Reshaping an antibody against a HicB antitoxin

A helical glutamate, hydrogen-bonded by antibody tyrosines, is the landmark of this site on a type II toxin-antitoxin system HicB family antitoxin from the Parcubacteria group. Around it, charged side chains mix with hydrophobic ones. All structures and outcomes here come from computation, not experiment.

Target sequence: MTKLKFTTKLPVSIFKEGEYFIAHTPALDISTSGDTYDEVRKRFREVVEIFFEETVRKGTLEEVLREFGWTRVRKQWMPPVVISHEPQEVRIAIPA

Starting antibody Fv: VH: QVQLQQSGPRLVRPSQTLSLTCAISGDSITNSFYYWSWIRQSPSRGLEWLGRTSKALGFTNDYAVSVKSRITVNPDTSRNQFTLQLNSVTPEDTALYYCARLSLSSKEYRYAFAYWGQGTLVTVSS VL: QSALTQPASVSGSPGQSITISCTGTSSDIGAYNYVSWYQQHPDKAPKVLLYEVSKRASGVSSRFSGSKSGNTASLTISGLQAEDQADYHCSSLTSNGVIVFGGGTKLTVL

Predicted structure:
């Protein structure tokens, strides 16, 4: 049994889609849903753990992380650096 | 309630491409808890896992060695469905084809197929 | 050939217990505790009975039990009933992260 031993912080957006809560991280392009805010947070943690477990088992962890822009520093994987998270105003010309 | 609905032609000629679609309702193909899989069944081979796609692996696919050179599984997130394409079929590819959902979640039937499509009997014949 | 070996057929009388074996390797059944069992009646899709070797799916009778020793998993059906007549399939997660199935076992209730 191999256990991964590192802690990381991921940017997570939680929003409502209909009656469901959605949690998404661009760091892995992973989403999940839940019936409540607390449920979706727990499911998000689990789905990230699944990502690491399955990619380790498949032997593709490094390849997939590098495609998502992760880098390895002193034997630890570092997610892409988030520079900003902000709304943008866009003028859109569409027929009324 | 999760349902998997299959569609596609039931008769395919040798050397052509077998193409099947599995439409998902009550769940999303982008849900990272699941492997979305194709499995076929014949009297001579029993159940045979063919391949799968998964958002949990960034839609990188795995295929059975026996069909790896001929198979493609394509997710379609806009239609919430996934397809099977099996090229260059022979009569040996005649089988009952299923799509199925495998759960990776410890809160479900982990690494088990709890949801199956209705099955599509595909005959490969002249 | 299937990756996991099951007997082609098994039979029993009502009320008896029967056991169906599923033998693999150290790369599948021996690698993890992720063995599942499916029941399949004629003209129907397989239905999950057991997962994680011995856990029963919702609504599955306690007459169905599962175990594993080394590279062999077993499904035991106690108190055999006519409705248990069906095909039974095992599956296992492999060390490569894919699923493999057994060849299937036809259970006949005499």

Numbering is sequential along each chain. Antibody residues are marked heavy or light, and the rest belong to the target. At the start, heavy Tyr35 and Tyr111 bond to that glutamate, Glu54, while heavy Phe33 lies across target Arg43, Glu46, Val47 and Ile50. Each mutant is made from the best design so far and compared with it, and only improvements carry forward.

Problem: What do heavy L104I and K107D, both in CDR-H3, do?

Solution: Predicted affinity is far lower. Heavy Leu104 normally rests on Ile50 and Glu54, and heavy Lys107 grazes Glu46. The mutant cannot be placed reliably, so altered packing and repulsion from Glu46 are only possible explanations.

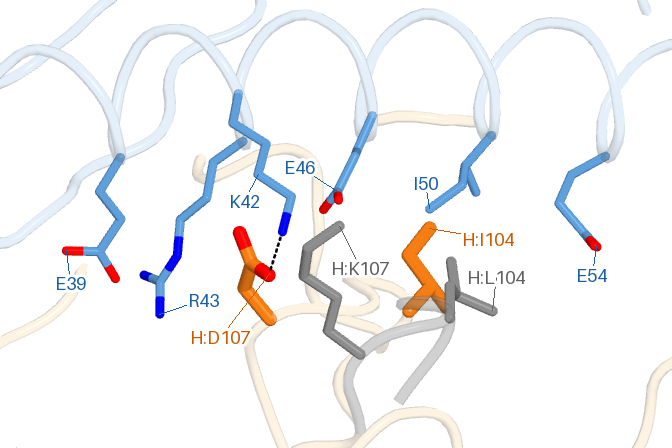
Heavy L104I and K107D near target Glu46, Ile50 and Glu54, with old side chains gray, new ones orange and target residues blue. The close-ups each come from a single predicted structure, whose polar contacts are dashed; the text goes by what most predictions agree on, which may be fewer bonds.

Problem: How does heavy Y111F fare with light S95D?

Solution: The mutant is predicted to bind far worse, and its position is uncertain. Heavy Tyr111 hydrogen-bonds to Glu54 and Arg57, whereas light Ser95 only brushes Arg57. Phenylalanine lacks the tyrosine hydroxyl, a plausible cost, though neither replacement is tested alone.

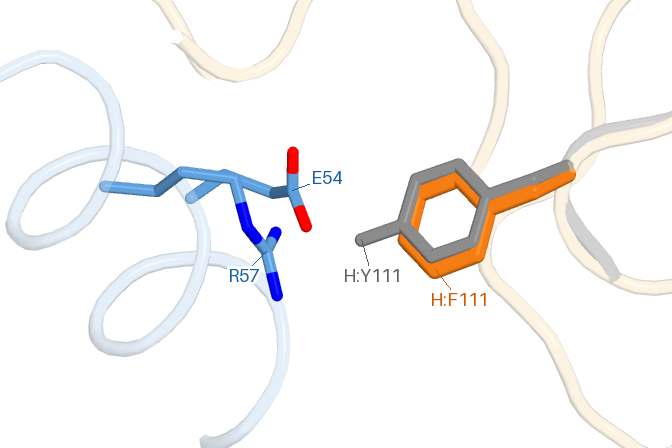
Heavy Y111F laid onto the earlier design's pose, beside target Glu54 and Arg57.

Problem: What if light S95D accompanies heavy T60S instead?

Solution: Predicted affinity is about the same, and neither replacement is kept. Heavy Ser60 preserves threonine's hydrogen bond to Lys58, and light Asp95 hardly reaches Met1 or Arg57. Tolerance of the aspartate here casts more suspicion on heavy Y111F in the previous mutant.

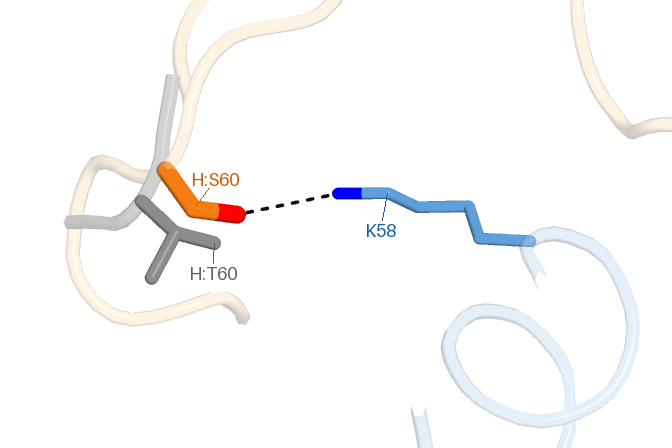
Heavy T60S beside target Lys58.

Problem: What follows from heavy S106G and Y111L?

Solution: Predicted affinity is lower. Glycine has no hydroxyl to offer Glu46 as heavy Ser106 does, and leucine cannot reproduce the bonds from heavy Tyr111 to Glu54 and Arg57. Either loss could matter, but there is no dependable structure to check.

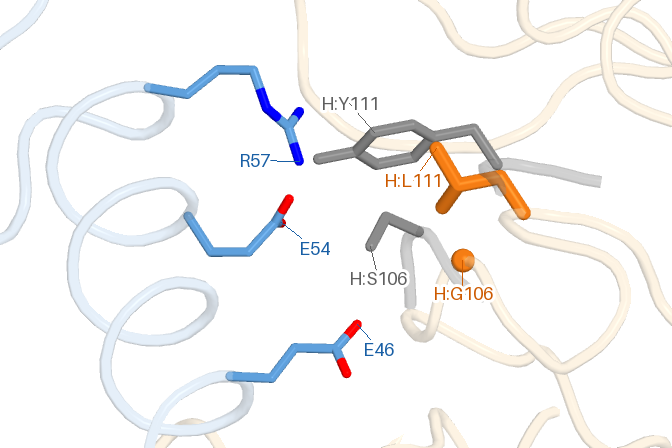
Heavy S106G and Y111L with target Glu46, Glu54 and Arg57.

Problem: How do heavy E108L and light S95I affect the design?

Solution: It is predicted to bind worse. Heavy Glu108 has no lasting target contact, and light Ser95 merely skims Arg57. With no reliable placement of the more hydrophobic mutant, the contacts leave this unexplained.

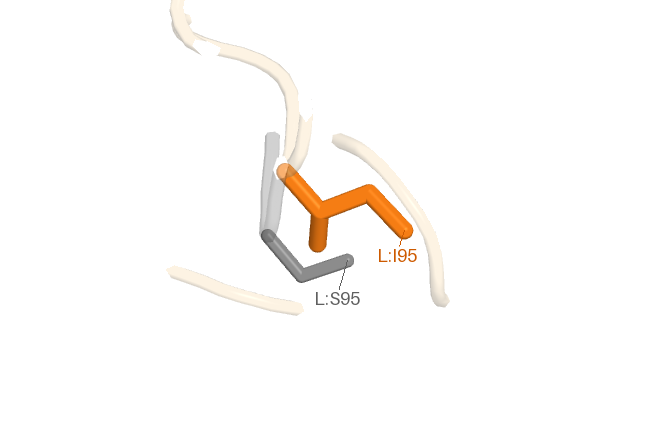
Light S95I, with no target residue close enough to draw.

Problem: What does heavy A56L do in CDR-H2?

Solution: The mutant is predicted to bind better and becomes the best design so far. Alanine scarcely reaches Phe51, whereas leucine settles against Ile30, Ile50 and Phe51. Neighbouring heavy Leu57 also gains contact with Lys58. This lone replacement probably works by covering a hydrophobic patch between strand and helix that alanine leaves open.

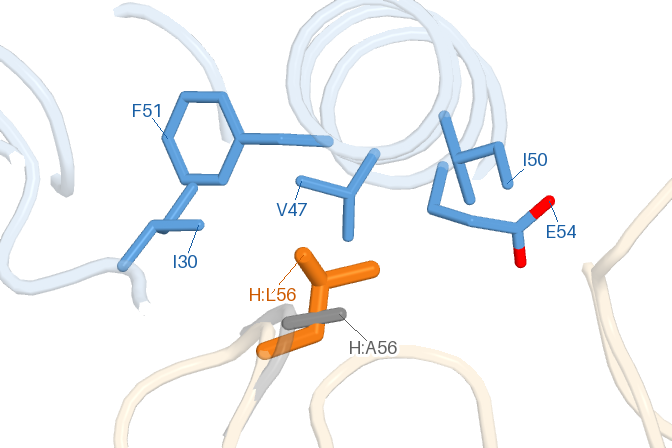
Heavy A56L among target Ile30, Val47, Ile50 and Phe51.

Problem: What about heavy S106D with light N96S?

Solution: Predicted affinity is lower. Heavy Asp106 keeps the backbone bond to Glu46 but trades the side-chain bond for a nearby like charge, which probably repels. Light Ser96 loses asparagine's faint contact with Arg57, and the bond from light Tyr32 to Arg57 also disappears.

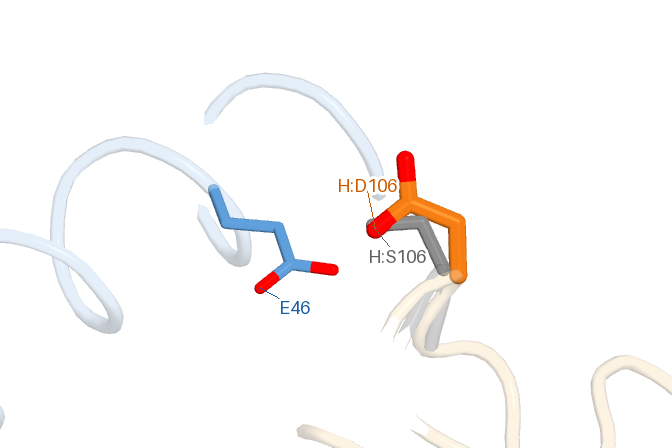
Heavy S106D beside target Glu46.

Problem: How does heavy L57F fare with light S95N?

Solution: Predicted affinity is higher, and both carry forward. Heavy Leu57 leans on Lys58, while the phenylalanine lies against Phe51, Glu54 and Thr55, and heavy Leu56 now reaches Val47. Light Asn95, like serine, only grazes Arg57. Broader packing may help, although the replacements are not separated.

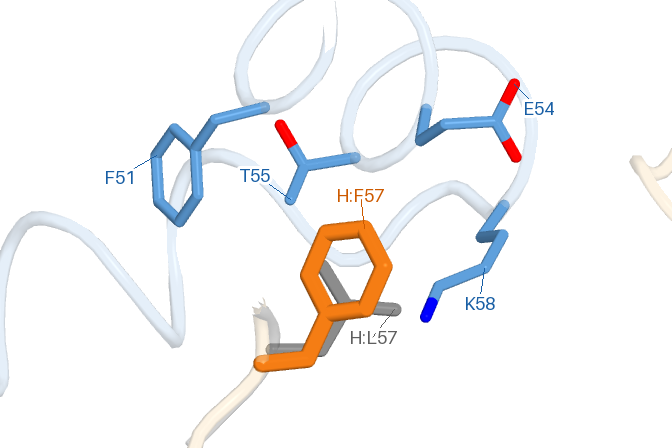
Heavy L57F with target Phe51, Glu54, Thr55 and Lys58.

Problem: What happens with heavy F33D and L56Y?

Solution: The mutant is predicted to bind far worse, with no trustworthy arrangement on the target. Both original residues cover Val47 and Ile50. Aspartate would bring charge to that greasy surface, near Glu46, and tyrosine may be too bulky for the leucine's space.

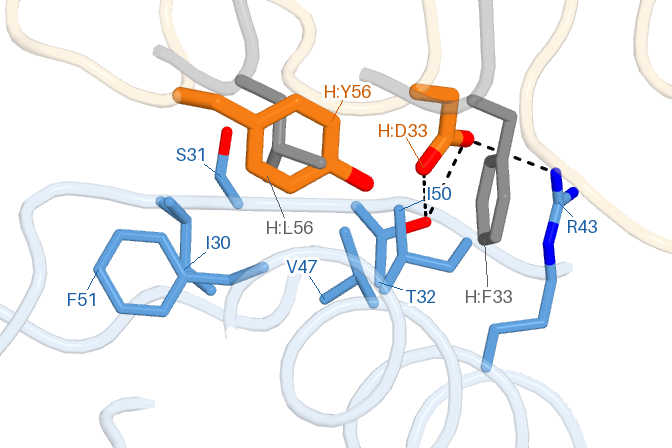
Heavy F33D and L56Y near target Ile30, Arg43, Val47, Ile50 and Phe51.

Problem: What do heavy L104I and K107D do now that CDR-H2 has changed?

Solution: Predicted affinity is again far lower. Heavy Ile104 touches Ile50 as leucine does. Heavy Lys107, here resting on Arg43, gives way to an aspartate close to Glu46. Repulsion is a reasonable inference, though isoleucine's different branching could contribute.

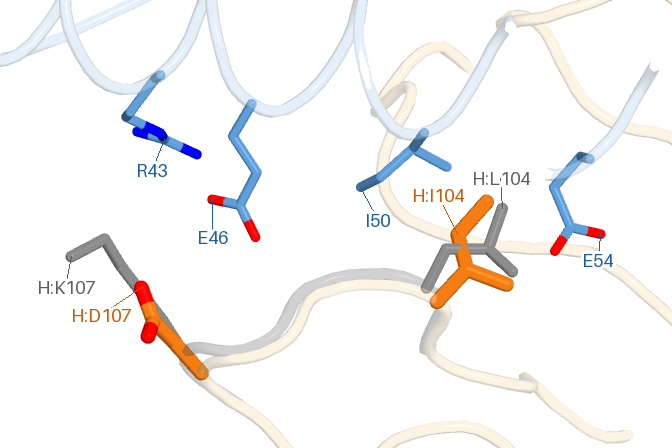
Heavy L104I and K107D with target Arg43, Glu46, Ile50 and Glu54.

Problem: What comes of heavy Y35W and light N96R?

Solution: This pair is predicted to bind far worse. Tryptophan loses the tyrosine's hydrogen bond to Glu54, and light Arg96 loses asparagine's glancing contacts. Heavy Thr30 and Asn31 gain bonds to the target, but heavy Leu56 leaves Ile30, Val47 and Ile50, suggesting a costly shift across the surface.

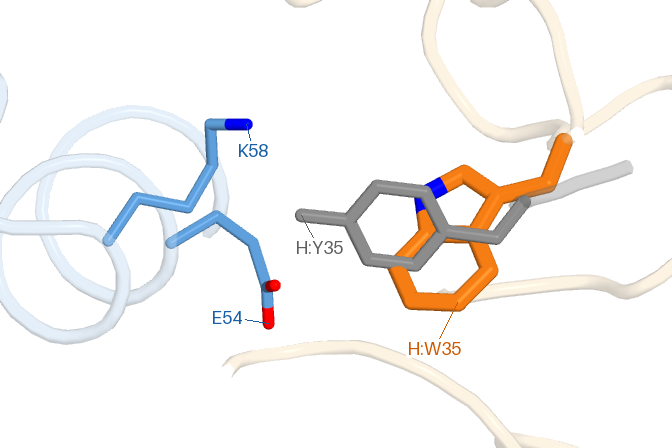
Heavy Y35W beside target Glu54 and Lys58.

Problem: What about heavy S32P with light Y32D?

Solution: The mutant is predicted to bind better, and both replacements stay. Heavy Pro32 sits against Val47, which serine hardly touches. Light Asp32 exchanges tyrosine's hydrogen bond and packing with Arg57 for a salt bridge, and also contacts Met1. Closer hydrophobic contact and complementary charge may both contribute.

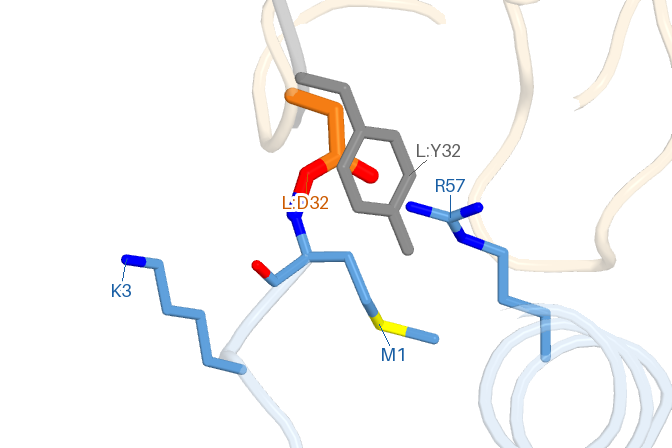
Light Y32D with target Met1, Lys3 and Arg57.

Problem: What if heavy F57L and light N95S restore the starting residues?

Solution: Predicted affinity is essentially unchanged, so heavy Phe57 and light Asn95 remain. Leucine returns to Lys58, leaving Phe51, Glu54 and Thr55, while light Ser95 still skims Arg57. Added packing by heavy Tyr35 and Asp62 may compensate. The earlier advantage of this pair seems to depend on its surroundings.

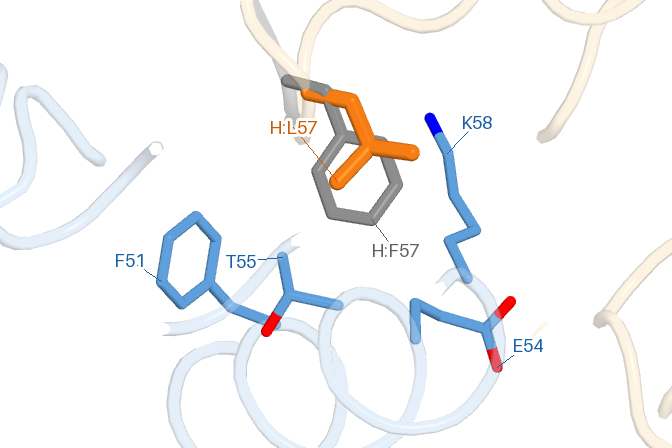
Heavy F57L with target Phe51, Glu54, Thr55 and Lys58.

Problem: How does heavy F57K fare with light G97N?

Solution: Predicted affinity is far lower. Lysine leaves Glu54 and Thr55 for Ile30, Phe68 and a salt bridge with Asp29. Light Asn97 bonds to Glu54 and meets Arg57, both barely within glycine's reach. However, heavy Leu56 loses Ile30 and Val47, and heavy Ser106 loses a bond to Glu46. The new contacts apparently displace more valuable ones.

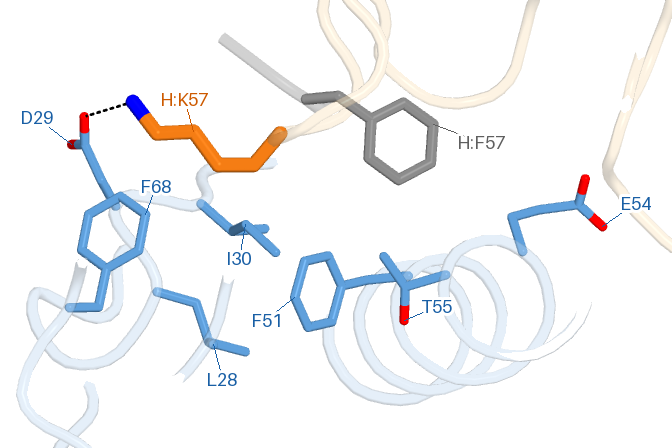
Heavy F57K among target Asp29, Ile30, Phe51 and Phe68.

Problem: What do heavy L56F and light N96Y do?

Solution: The mutant is predicted to bind far worse. Phenylalanine touches the same patch as leucine, light Tyr96 remains peripheral, and heavy Tyr111 stops packing against Glu54. Crowding is possible, but these modest contact changes do not explain so large a drop.

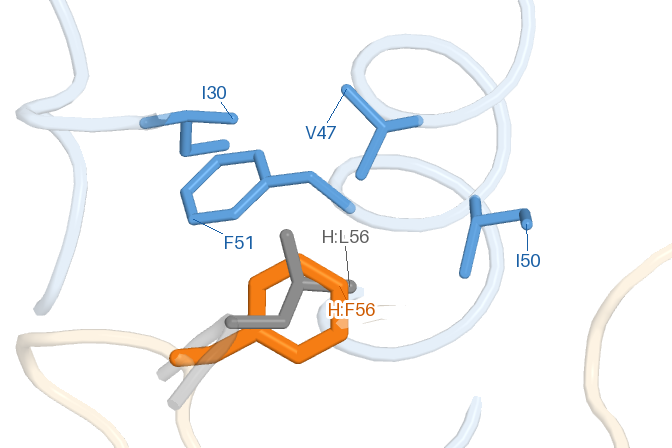
Heavy L56F among target Ile30, Val47, Ile50 and Phe51.

Problem: What follows from heavy Y111P and light D32N?

Solution: Predicted affinity is lower. Neither new residue holds on to the target, so the tyrosine's bonds to Glu54 and Arg57 vanish along with the aspartate's salt bridge. Light Tyr34 gains contact with Arg57, apparently too little to compensate.

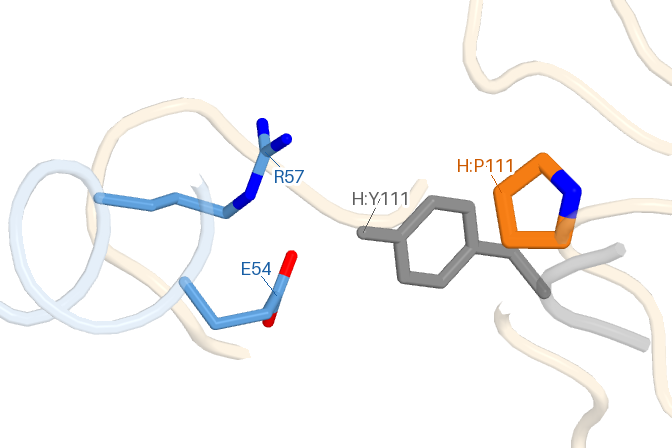
Heavy Y111P beside target Glu54 and Arg57.

Problem: What happens with heavy L104Q and light D32G?

Solution: The mutant is predicted to bind worse. Glutamine keeps leucine's contact with Ile50 but not Glu54, and glycine gives up Met1 and the salt bridge to Arg57. Reduced packing and lost charge pairing are both plausible causes.

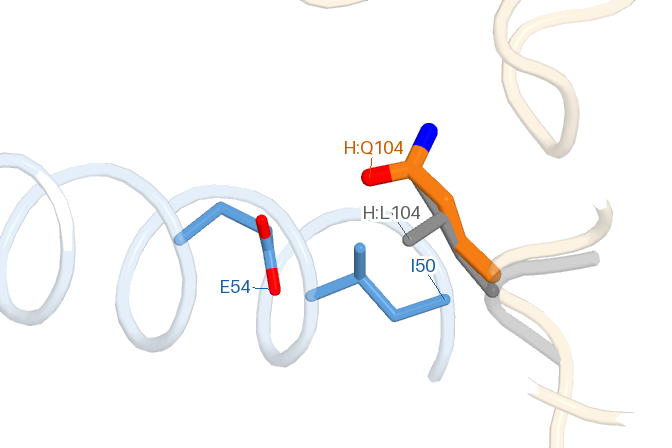
Heavy L104Q beside target Ile50 and Glu54.

The best design overall carries heavy S32P, A56L and L57F with light Y32D and S95N. It is predicted to bind far better than the start, and its interface is modelled with confidence.

Final sequences: VH: QVQLQQSGPRLVRPSQTLSLTCAISGDSITNPFYYWSWIRQSPSRGLEWLGRTSKLFGFTNDYAVSVKSRITVNPDTSRNQFTLQLNSVTPEDTALYYCARLSLSSKEYRYAFAYWGQGTLVTVSS VL: QSALTQPASVSGSPGQSITISCTGTSSDIGADNYVSWYQQHPDKAPKVLLYEVSKRASGVSSRFSGSKSGNTASLTISGLQAEDQADYHCSSLTNNGVIVFGGGTKLTVL

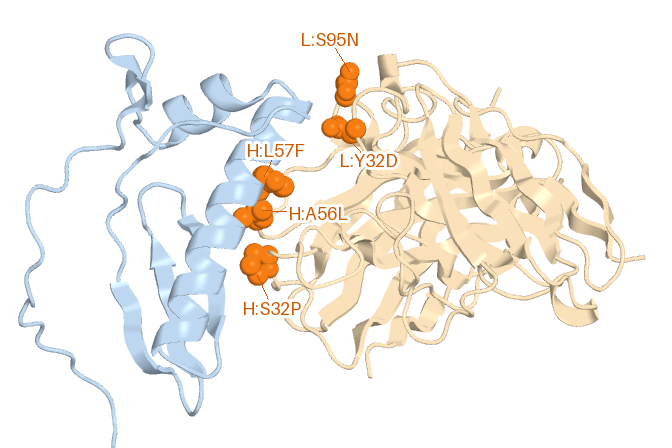
The whole final complex, with the target pale blue, the binder pale orange and side chains that differ from the start as orange spheres.

For this target, the predictions favor hydrophobic cover over Ile30, Val47, Ile50 and Phe51. Leucine at heavy 56 has the clearest support, alongside heavy Phe33, Pro32 and Leu104, while heavy 57 accepts phenylalanine or leucine. The charged residues call for polar partners: heavy Tyr35 and Tyr111 for Glu54, heavy Ser105 and Ser106 for Glu46, and salt bridges from heavy Arg110 to Glu53, light Asp32 to Arg57 and heavy Asp62 to Lys58.

The cautions come from paired replacements and are less certain. The predictions disfavor acids near Glu46, aromatic rings at heavy 56, replacing the tyrosines that hold Glu54, and new contacts that come at the price of pulling heavy Leu56 off its hydrophobic patch.